Researcher: The binder covers a mostly helical face of a bacterial STAS domain-containing protein, where hydrophobic side chains lie among polar and charged ones.

The target sequence is MVSITCEEHDGVIVMSVDGEFFLDSIDYAEEMWKKQVAKRPKVIGINCKNIKFVDSSAIGILVKFLHSAMRAHIEMIIYDLSGTILNVFKTAKLGNFFNIMNGKQFEKIYLQQGRRGPHKK

The starting binder, a 79-residue minibinder, is MKVITFEEFLEAEDVTFADIFFFLMNNFLEIAEESLSPEDREILLQFAISAYEDFTKREGESEEMRELFQKFFSKLKKN

Structure prediction before any mutation:
Amino acid sequence: MVSITCEEHDGVIVMSVDGEFFLDSIDYAEEMWKKQVAKRPKVIGINCKNIKFVDSSAIGILVKFLHSAMRAHIEMIIYDLSGTILNVFKTAKLGNFFNIMNGKQFEKIYLQQGRRGPHKK
Amino acid sequence: MKVITFEEFLEAEDVTFADIFFFLMNNFLEIAEESLSPEDREILLQFAISAYEDFTKREGESEEMRELFQKFFSKLKKN
């Protein structure tokens, strides 16, 4: 069972995937993806922090999302991959196609929009 | 082969799960030509087996899918 929640942040959408991302979930995931694309965001981030398990069909749907994002001129980011899933991405060199980062980096680049600290230049 | 390279994949107006399987397996074939650690070889093999099972379950098995998977499996075993 997988749960997908979406949050909007001024042209950035975060799709958080929670649970087991298997073959029987990919139609649901694609429906959720299409709803976000229809909002015409500049960026969609896929939050993978709480994914417990994926199969190859889940990776397949992510590849389909990449195709969709590129044709819609949306920047797609996958973040907080860990464990066996990260090892598969590294071994299969999927970073050649996907933009992969940790959540701190994603927040810094895409969710902190020009905010300055109190320190003066 | 239909959609098999990243450039061909991006040029396609729409892609099916079969197209994605061919893209992934061709990428895996290129990686299998490289020197892989035993750990990386096992990871890639187990993922490719899982992909073949899942994608054929959804799309049905085709002769092209079977031949590409067998080619990959053969090449990976030689390393």

Modeller: Every structure and binding outcome discussed here is computed rather than measured. Each design is compared with the reference, the best one so far, which begins as the starting binder. Replacements always refer to the binder.

Researcher: Is F28K+E34D+D40L likely to harm binding?

Modeller: Yes, the predicted harm is large, and the complex cannot be modelled reliably. In the reference, Phe28 rests on target Ala92, Glu34 forms a salt bridge with target Lys93, and Asp40 hydrogen-bonds to target Thr91. Adding charge at a hydrophobic contact, shortening an acid and removing a hydrogen-bonding group could each contribute.

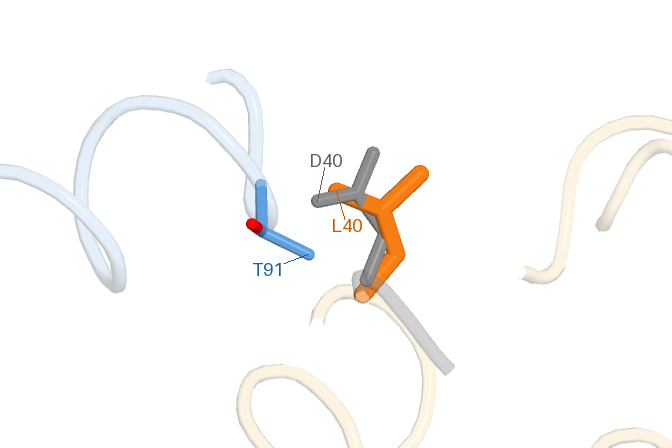
D40L near target Thr91, overlaid on the earlier pose, with the old side chain gray, the new orange and target residues blue. The close-ups each come from a single predicted structure, whose polar contacts are dashed; some don't hold up in repeat predictions, and the text doesn't count them.

Researcher: What is the expected effect of F17L?

Modeller: It is expected to diminish binding. Phe17, in the second helix, lies against target Ile26 and Ile61, whereas leucine only grazes Ile26. The smaller side chain probably leaves this hydrophobic patch underfilled.

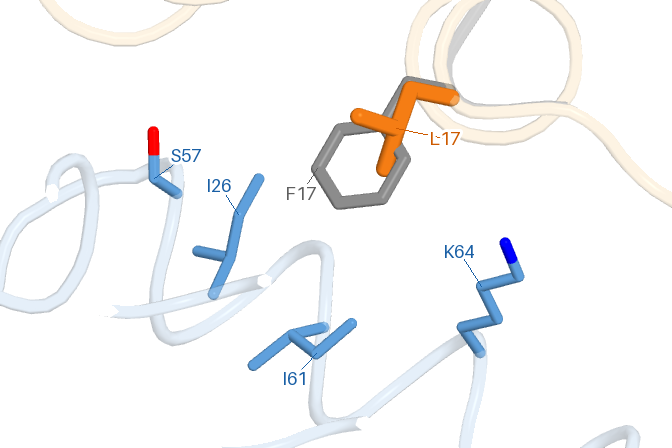
F17L with target Ile26, Ser57, Ile61 and Lys64.

Researcher: How would binding shift with I20M?

Modeller: It would probably not shift, so the reference stays. Methionine keeps the contacts of Ile20 with target Gly60 and Lys64 but loses Val63. Gains and losses elsewhere may cancel.

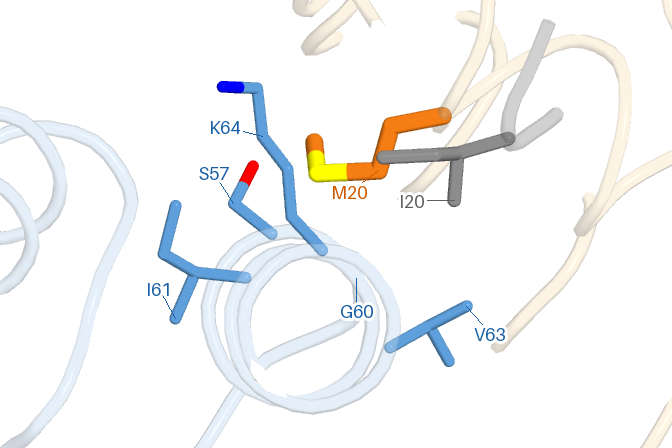
I20M with target Ser57, Gly60, Ile61, Val63 and Lys64.

Researcher: Is F55M+K57R a neutral change?

Modeller: No, it is predicted to be detrimental. In the third helix, Phe55 leans on target Ser56, which methionine hardly reaches. Arg57 also gives up the faint contact of Lys57 with target Leu23. Their shares cannot be separated.

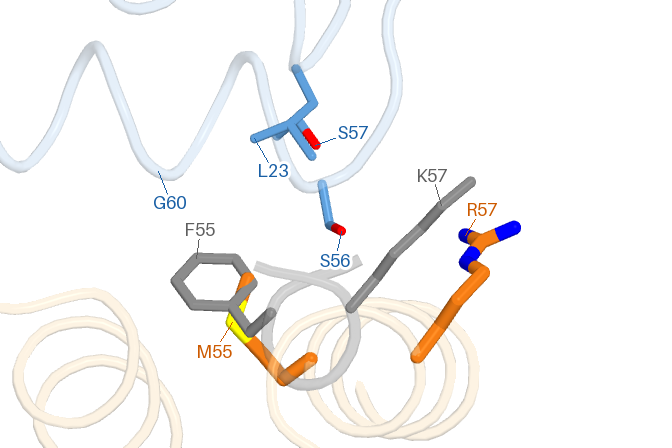
F55M+K57R with target Leu23, Ser56, Ser57 and Gly60.

Researcher: Is F17S likely to be harmful?

Modeller: Yes, it is likely harmful. Small, polar serine makes no lasting contact where phenylalanine covers target Ile26 and Ile61. As with leucine, lost hydrophobic bulk is the probable cause.

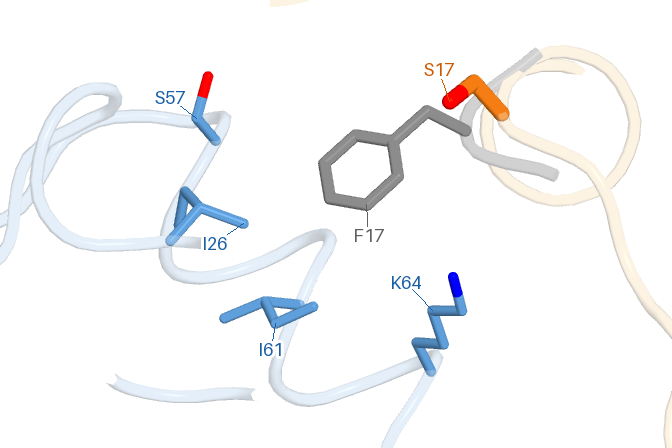
F17S with target Ile26, Ser57, Ile61 and Lys64.

Researcher: What should I expect from I43Y+F47W+F55Q?

Modeller: Expect weaker binding. Ile43 fits against target Asn87, Val88 and Thr91, but tyrosine merely brushes Thr91. Gln55 loses target Ser56, while Trp47 keeps the partners of Phe47, target Ser56, Ile59 and Val88. That points tentatively to positions 43 and 55.

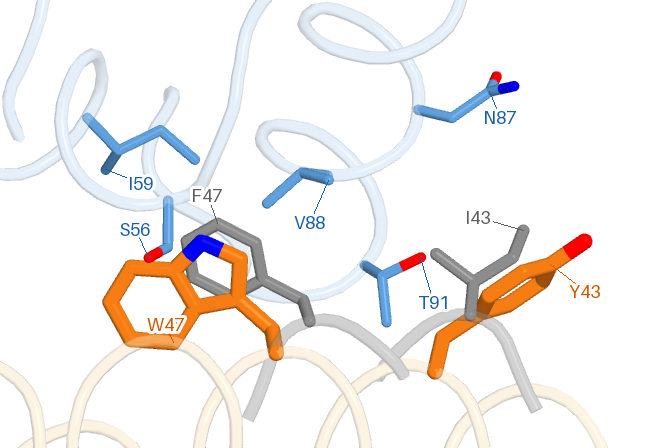
F47W and I43Y with target Ser56, Ile59, Asn87, Val88 and Thr91.

Researcher: How would binding change with F9W+E13R?

Modeller: It would likely weaken. In the first helix, Trp9 keeps the contacts of Phe9 with target Val63 and His67 and adds Leu66. Arg13 replaces a loop glutamate near target Arg71, so repulsion may outweigh that gain. Binder Asn27 also loses contact with target Phe97.

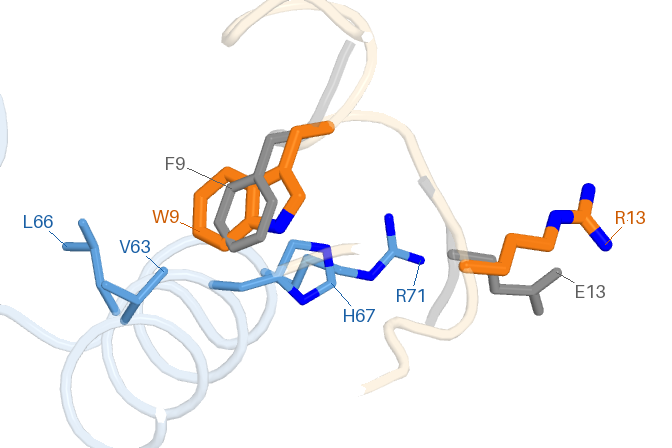
F9W+E13R with target Val63, Leu66, His67 and Arg71.

Researcher: Is F47H neutral for binding?

Modeller: No, the prediction is detrimental. Histidine keeps target Val88 and makes a backbone hydrogen bond with Ser56, but loses Ile59. A smaller, more polar ring seems poorly suited to this hydrophobic spot.

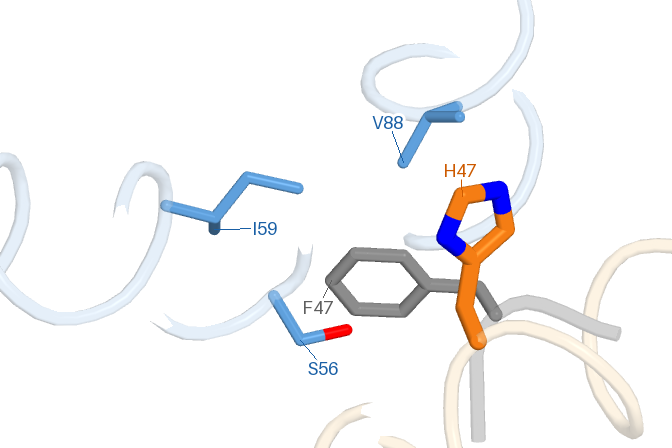
F47H with target Ser56, Ile59 and Val88.

Researcher: Is I20Y+L24F likely to hurt?

Modeller: Yes, it is likely very harmful, and no dependable bound arrangement emerges. Ile20 sits against target Gly60, Val63 and Lys64, while Leu24 lightly meets target Val63 and Leu94. Two added rings may crowd the space between the helices, though either could be responsible.

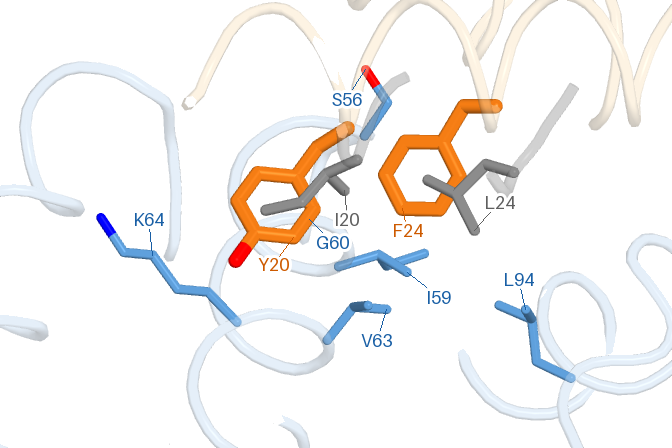
I20Y+L24F with target Ser56, Ile59, Gly60, Val63, Lys64 and Leu94.

Researcher: What is the expected effect of L10M+F17W+N27Q?

Modeller: It is expected to enhance binding, and this design becomes the reference. Met10 extends leucine's contact with target Met70 to Leu66 and His67. Trp17 adds target Gly60 to Ile26 and Ile61. Gln27, like asparagine, hydrogen-bonds to the backbone of target Ala92 and meets Phe97. Binder Leu24 also settles against target Ile59 and Val63. Fuller hydrophobic coverage plausibly helps, but no single replacement can take the credit.

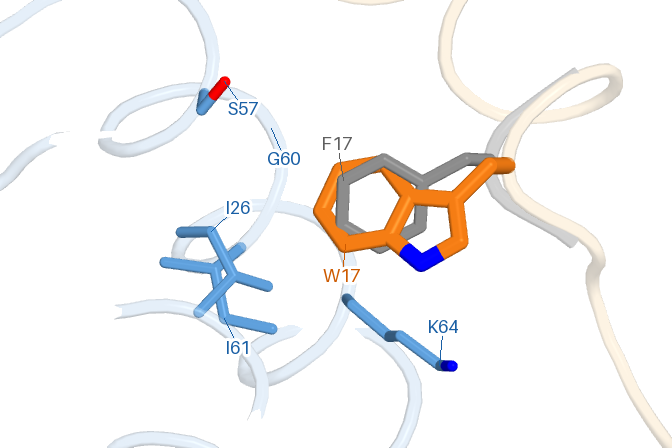
F17W with target Ile26, Ser57, Gly60, Ile61 and Lys64.

Researcher: How would binding shift with V15T+E34Q+F55L?

Modeller: It would likely weaken. Thr15 keeps valine's contact with target His67, but uncharged Gln34 cannot form the salt bridge to target Lys93. Leu55 also loses target Gly60, which Phe55 touches in this reference. Either loss could matter.

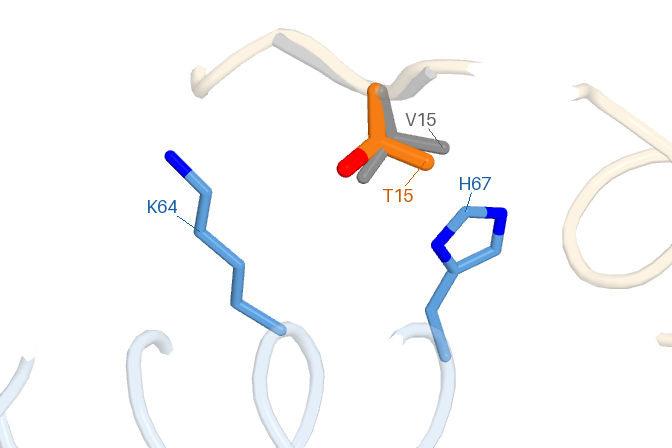
V15T with target Lys64 and His67.

Researcher: Is D14E a neutral change?

Modeller: Yes, it is predicted to be neutral, and the reference stands. Both acids only skim target His67 from the loop, so the extra length seems to offer little.

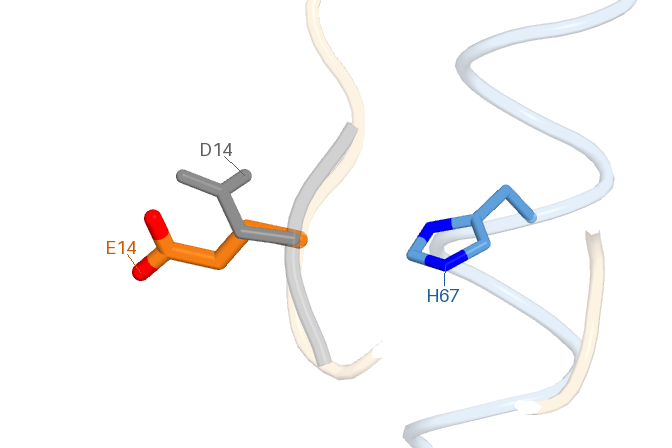
D14E with target His67.

Researcher: Is E13R+E34A+F55L likely to be harmful?

Modeller: Yes, likely so. Arg13 puts positive charge beside target Arg71, Ala34 gives up the bridge to target Lys93, and Leu55 again loses target Gly60. All three are plausible costs, and none is isolated.

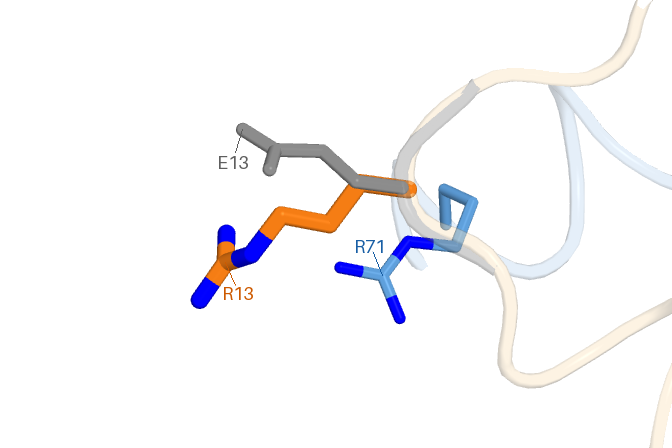
E13R with target Arg71.

Researcher: What effect is expected from L44W?

Modeller: It is expected to diminish binding. Tryptophan keeps leucine's contact with target Thr91 and adds Val88, yet binder Ile20 and Leu24 both lose target Val63. The bulky ring may nudge the second helix away.

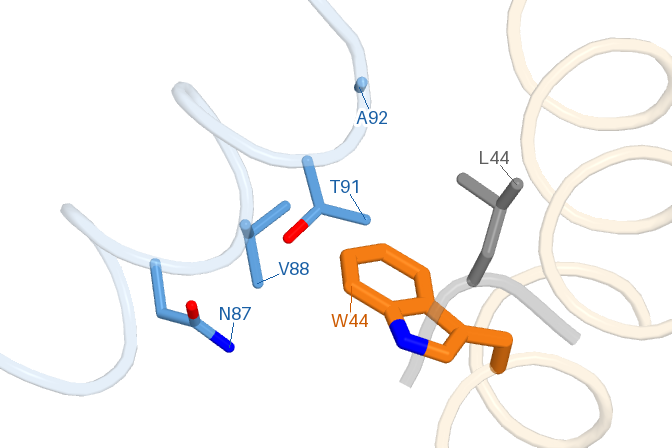
L44W with target Asn87, Val88, Thr91 and Ala92.

Researcher: How would binding respond to D54N?

Modeller: It would probably strengthen, making this the new reference. Asp54 hydrogen-bonds to target Ser56 but sits near the negative charge of target Asp55. Asparagine keeps that bond, adds others to target Asp55 and Ser57, and touches Leu23. A nearly same-sized amide apparently turns repulsion into hydrogen bonding.

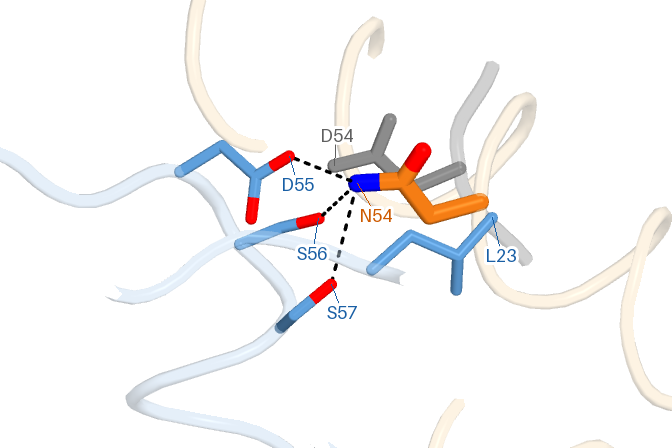
D54N with target Leu23, Asp55, Ser56 and Ser57.

Researcher: Is V15P neutral for binding?

Modeller: No, it is predicted to be beneficial and is carried forward. Proline rests on target His67 just as valine does, so the contacts do not explain the gain. It may stiffen the loop in a suitable shape.

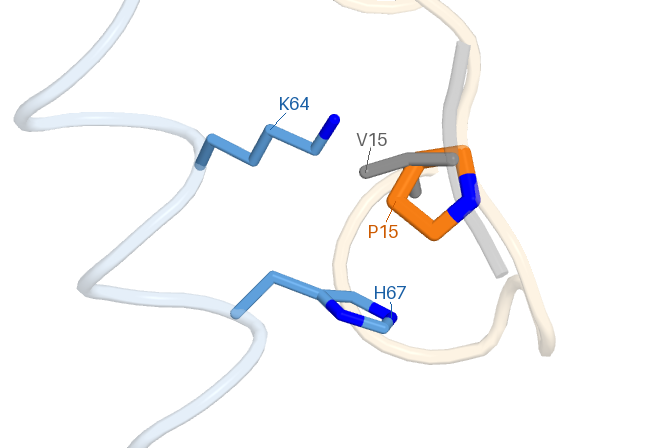
V15P with target Lys64 and His67.

Researcher: Is I20V+S50D likely to harm binding?

Modeller: No, it is likely beneficial, and the reference now includes both. The smaller Val20 holds target Val63 and Lys64, while binder Pro15 gains a backbone hydrogen bond to Lys64 and Leu24 touches Val63. Asp50 keeps serine's hydrogen bonds with target Ser56 and fits more closely against it, despite approaching target Asp55. A snugger fit may outweigh that repulsion, but which replacement helps is unresolved.

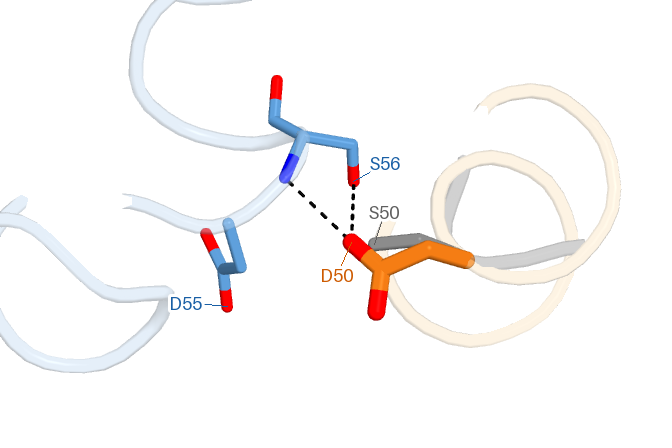
S50D with target Asp55 and Ser56.

Researcher: What is the expected effect of E13Y?

Modeller: It is expected to have no effect, so Glu13 stays. Both residues make only glancing contact with target His67 and Arg71, suggesting that a negative charge is unnecessary here.

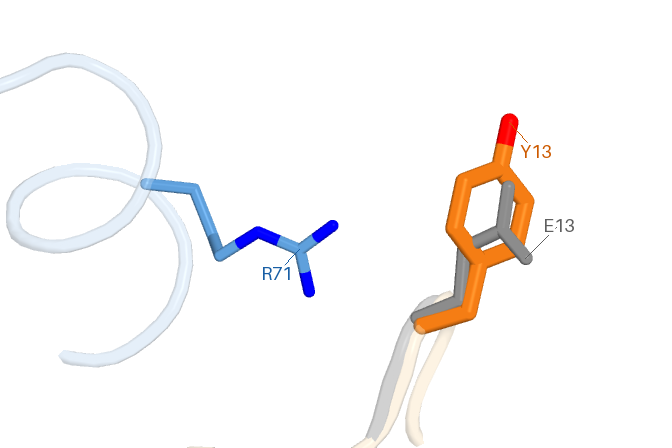
E13Y with target Arg71.

Researcher: How would binding shift with F9L?

Modeller: It would probably not shift, and Phe9 stays. Leucine has looser contact with target Val63 and His67, and binder Met10 and Leu24 each lose a partner. The contacts do not explain why this is tolerated.

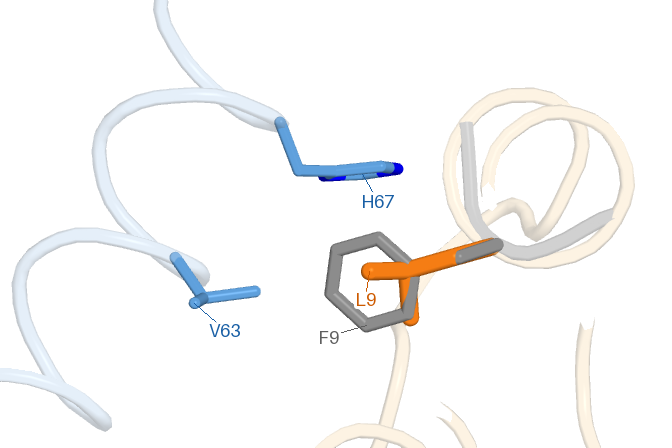
F9L with target Val63 and His67.

Researcher: Which design is best overall?

Modeller: The one carrying L10M+V15P+F17W+I20V+N27Q+S50D+D54N. It has a confidently modelled interface and is predicted to bind far better than the starting binder.

Its sequence is MKVITFEEFMEAEDPTWADVFFFLMNQFLEIAEESLSPEDREILLQFAIDAYENFTKREGESEEMRELFQKFFSKLKKN

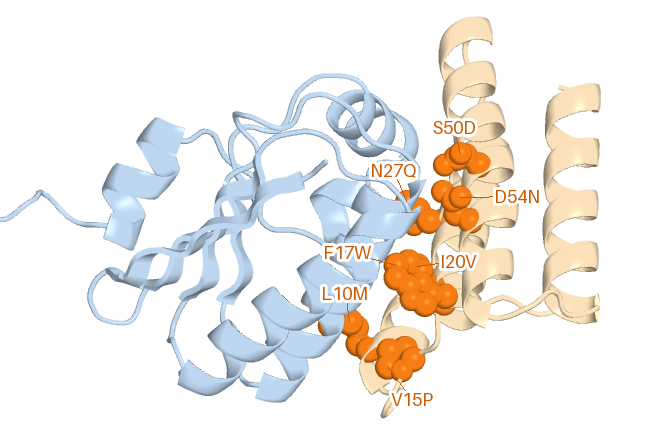
The final complex, with the target pale blue, the binder pale orange and side chains that differ from the start as orange spheres.

Researcher: What does this target want from a binder?

Modeller: The predictions favor well-fitted hydrophobic coverage. That means a large aromatic at binder position 17 over target Ile26 and Ile61, and phenylalanine at 47 against target Ile59 and Val88. Aliphatic side chains suit 20 and 24 near target Val63, and 43 and 44 near target Val88 and Thr91. Proline suits loop position 15 beside target His67, and a neutral amide suits 54 beside target Asp55.

With less certainty, because these change only in combinations, they favor methionine at 10 against target Leu66 and Met70, Phe55 over target Gly60, Glu34 paired with target Lys93, and hydrogen-bonding side chains at 27, 40 and 50.

They argue against shrinking 17, histidine at 47, tryptophan at 44 and negative charge at 54. Aromatic rings at both 20 and 24, and positive charge at 13 beside target Arg71, also look best avoided.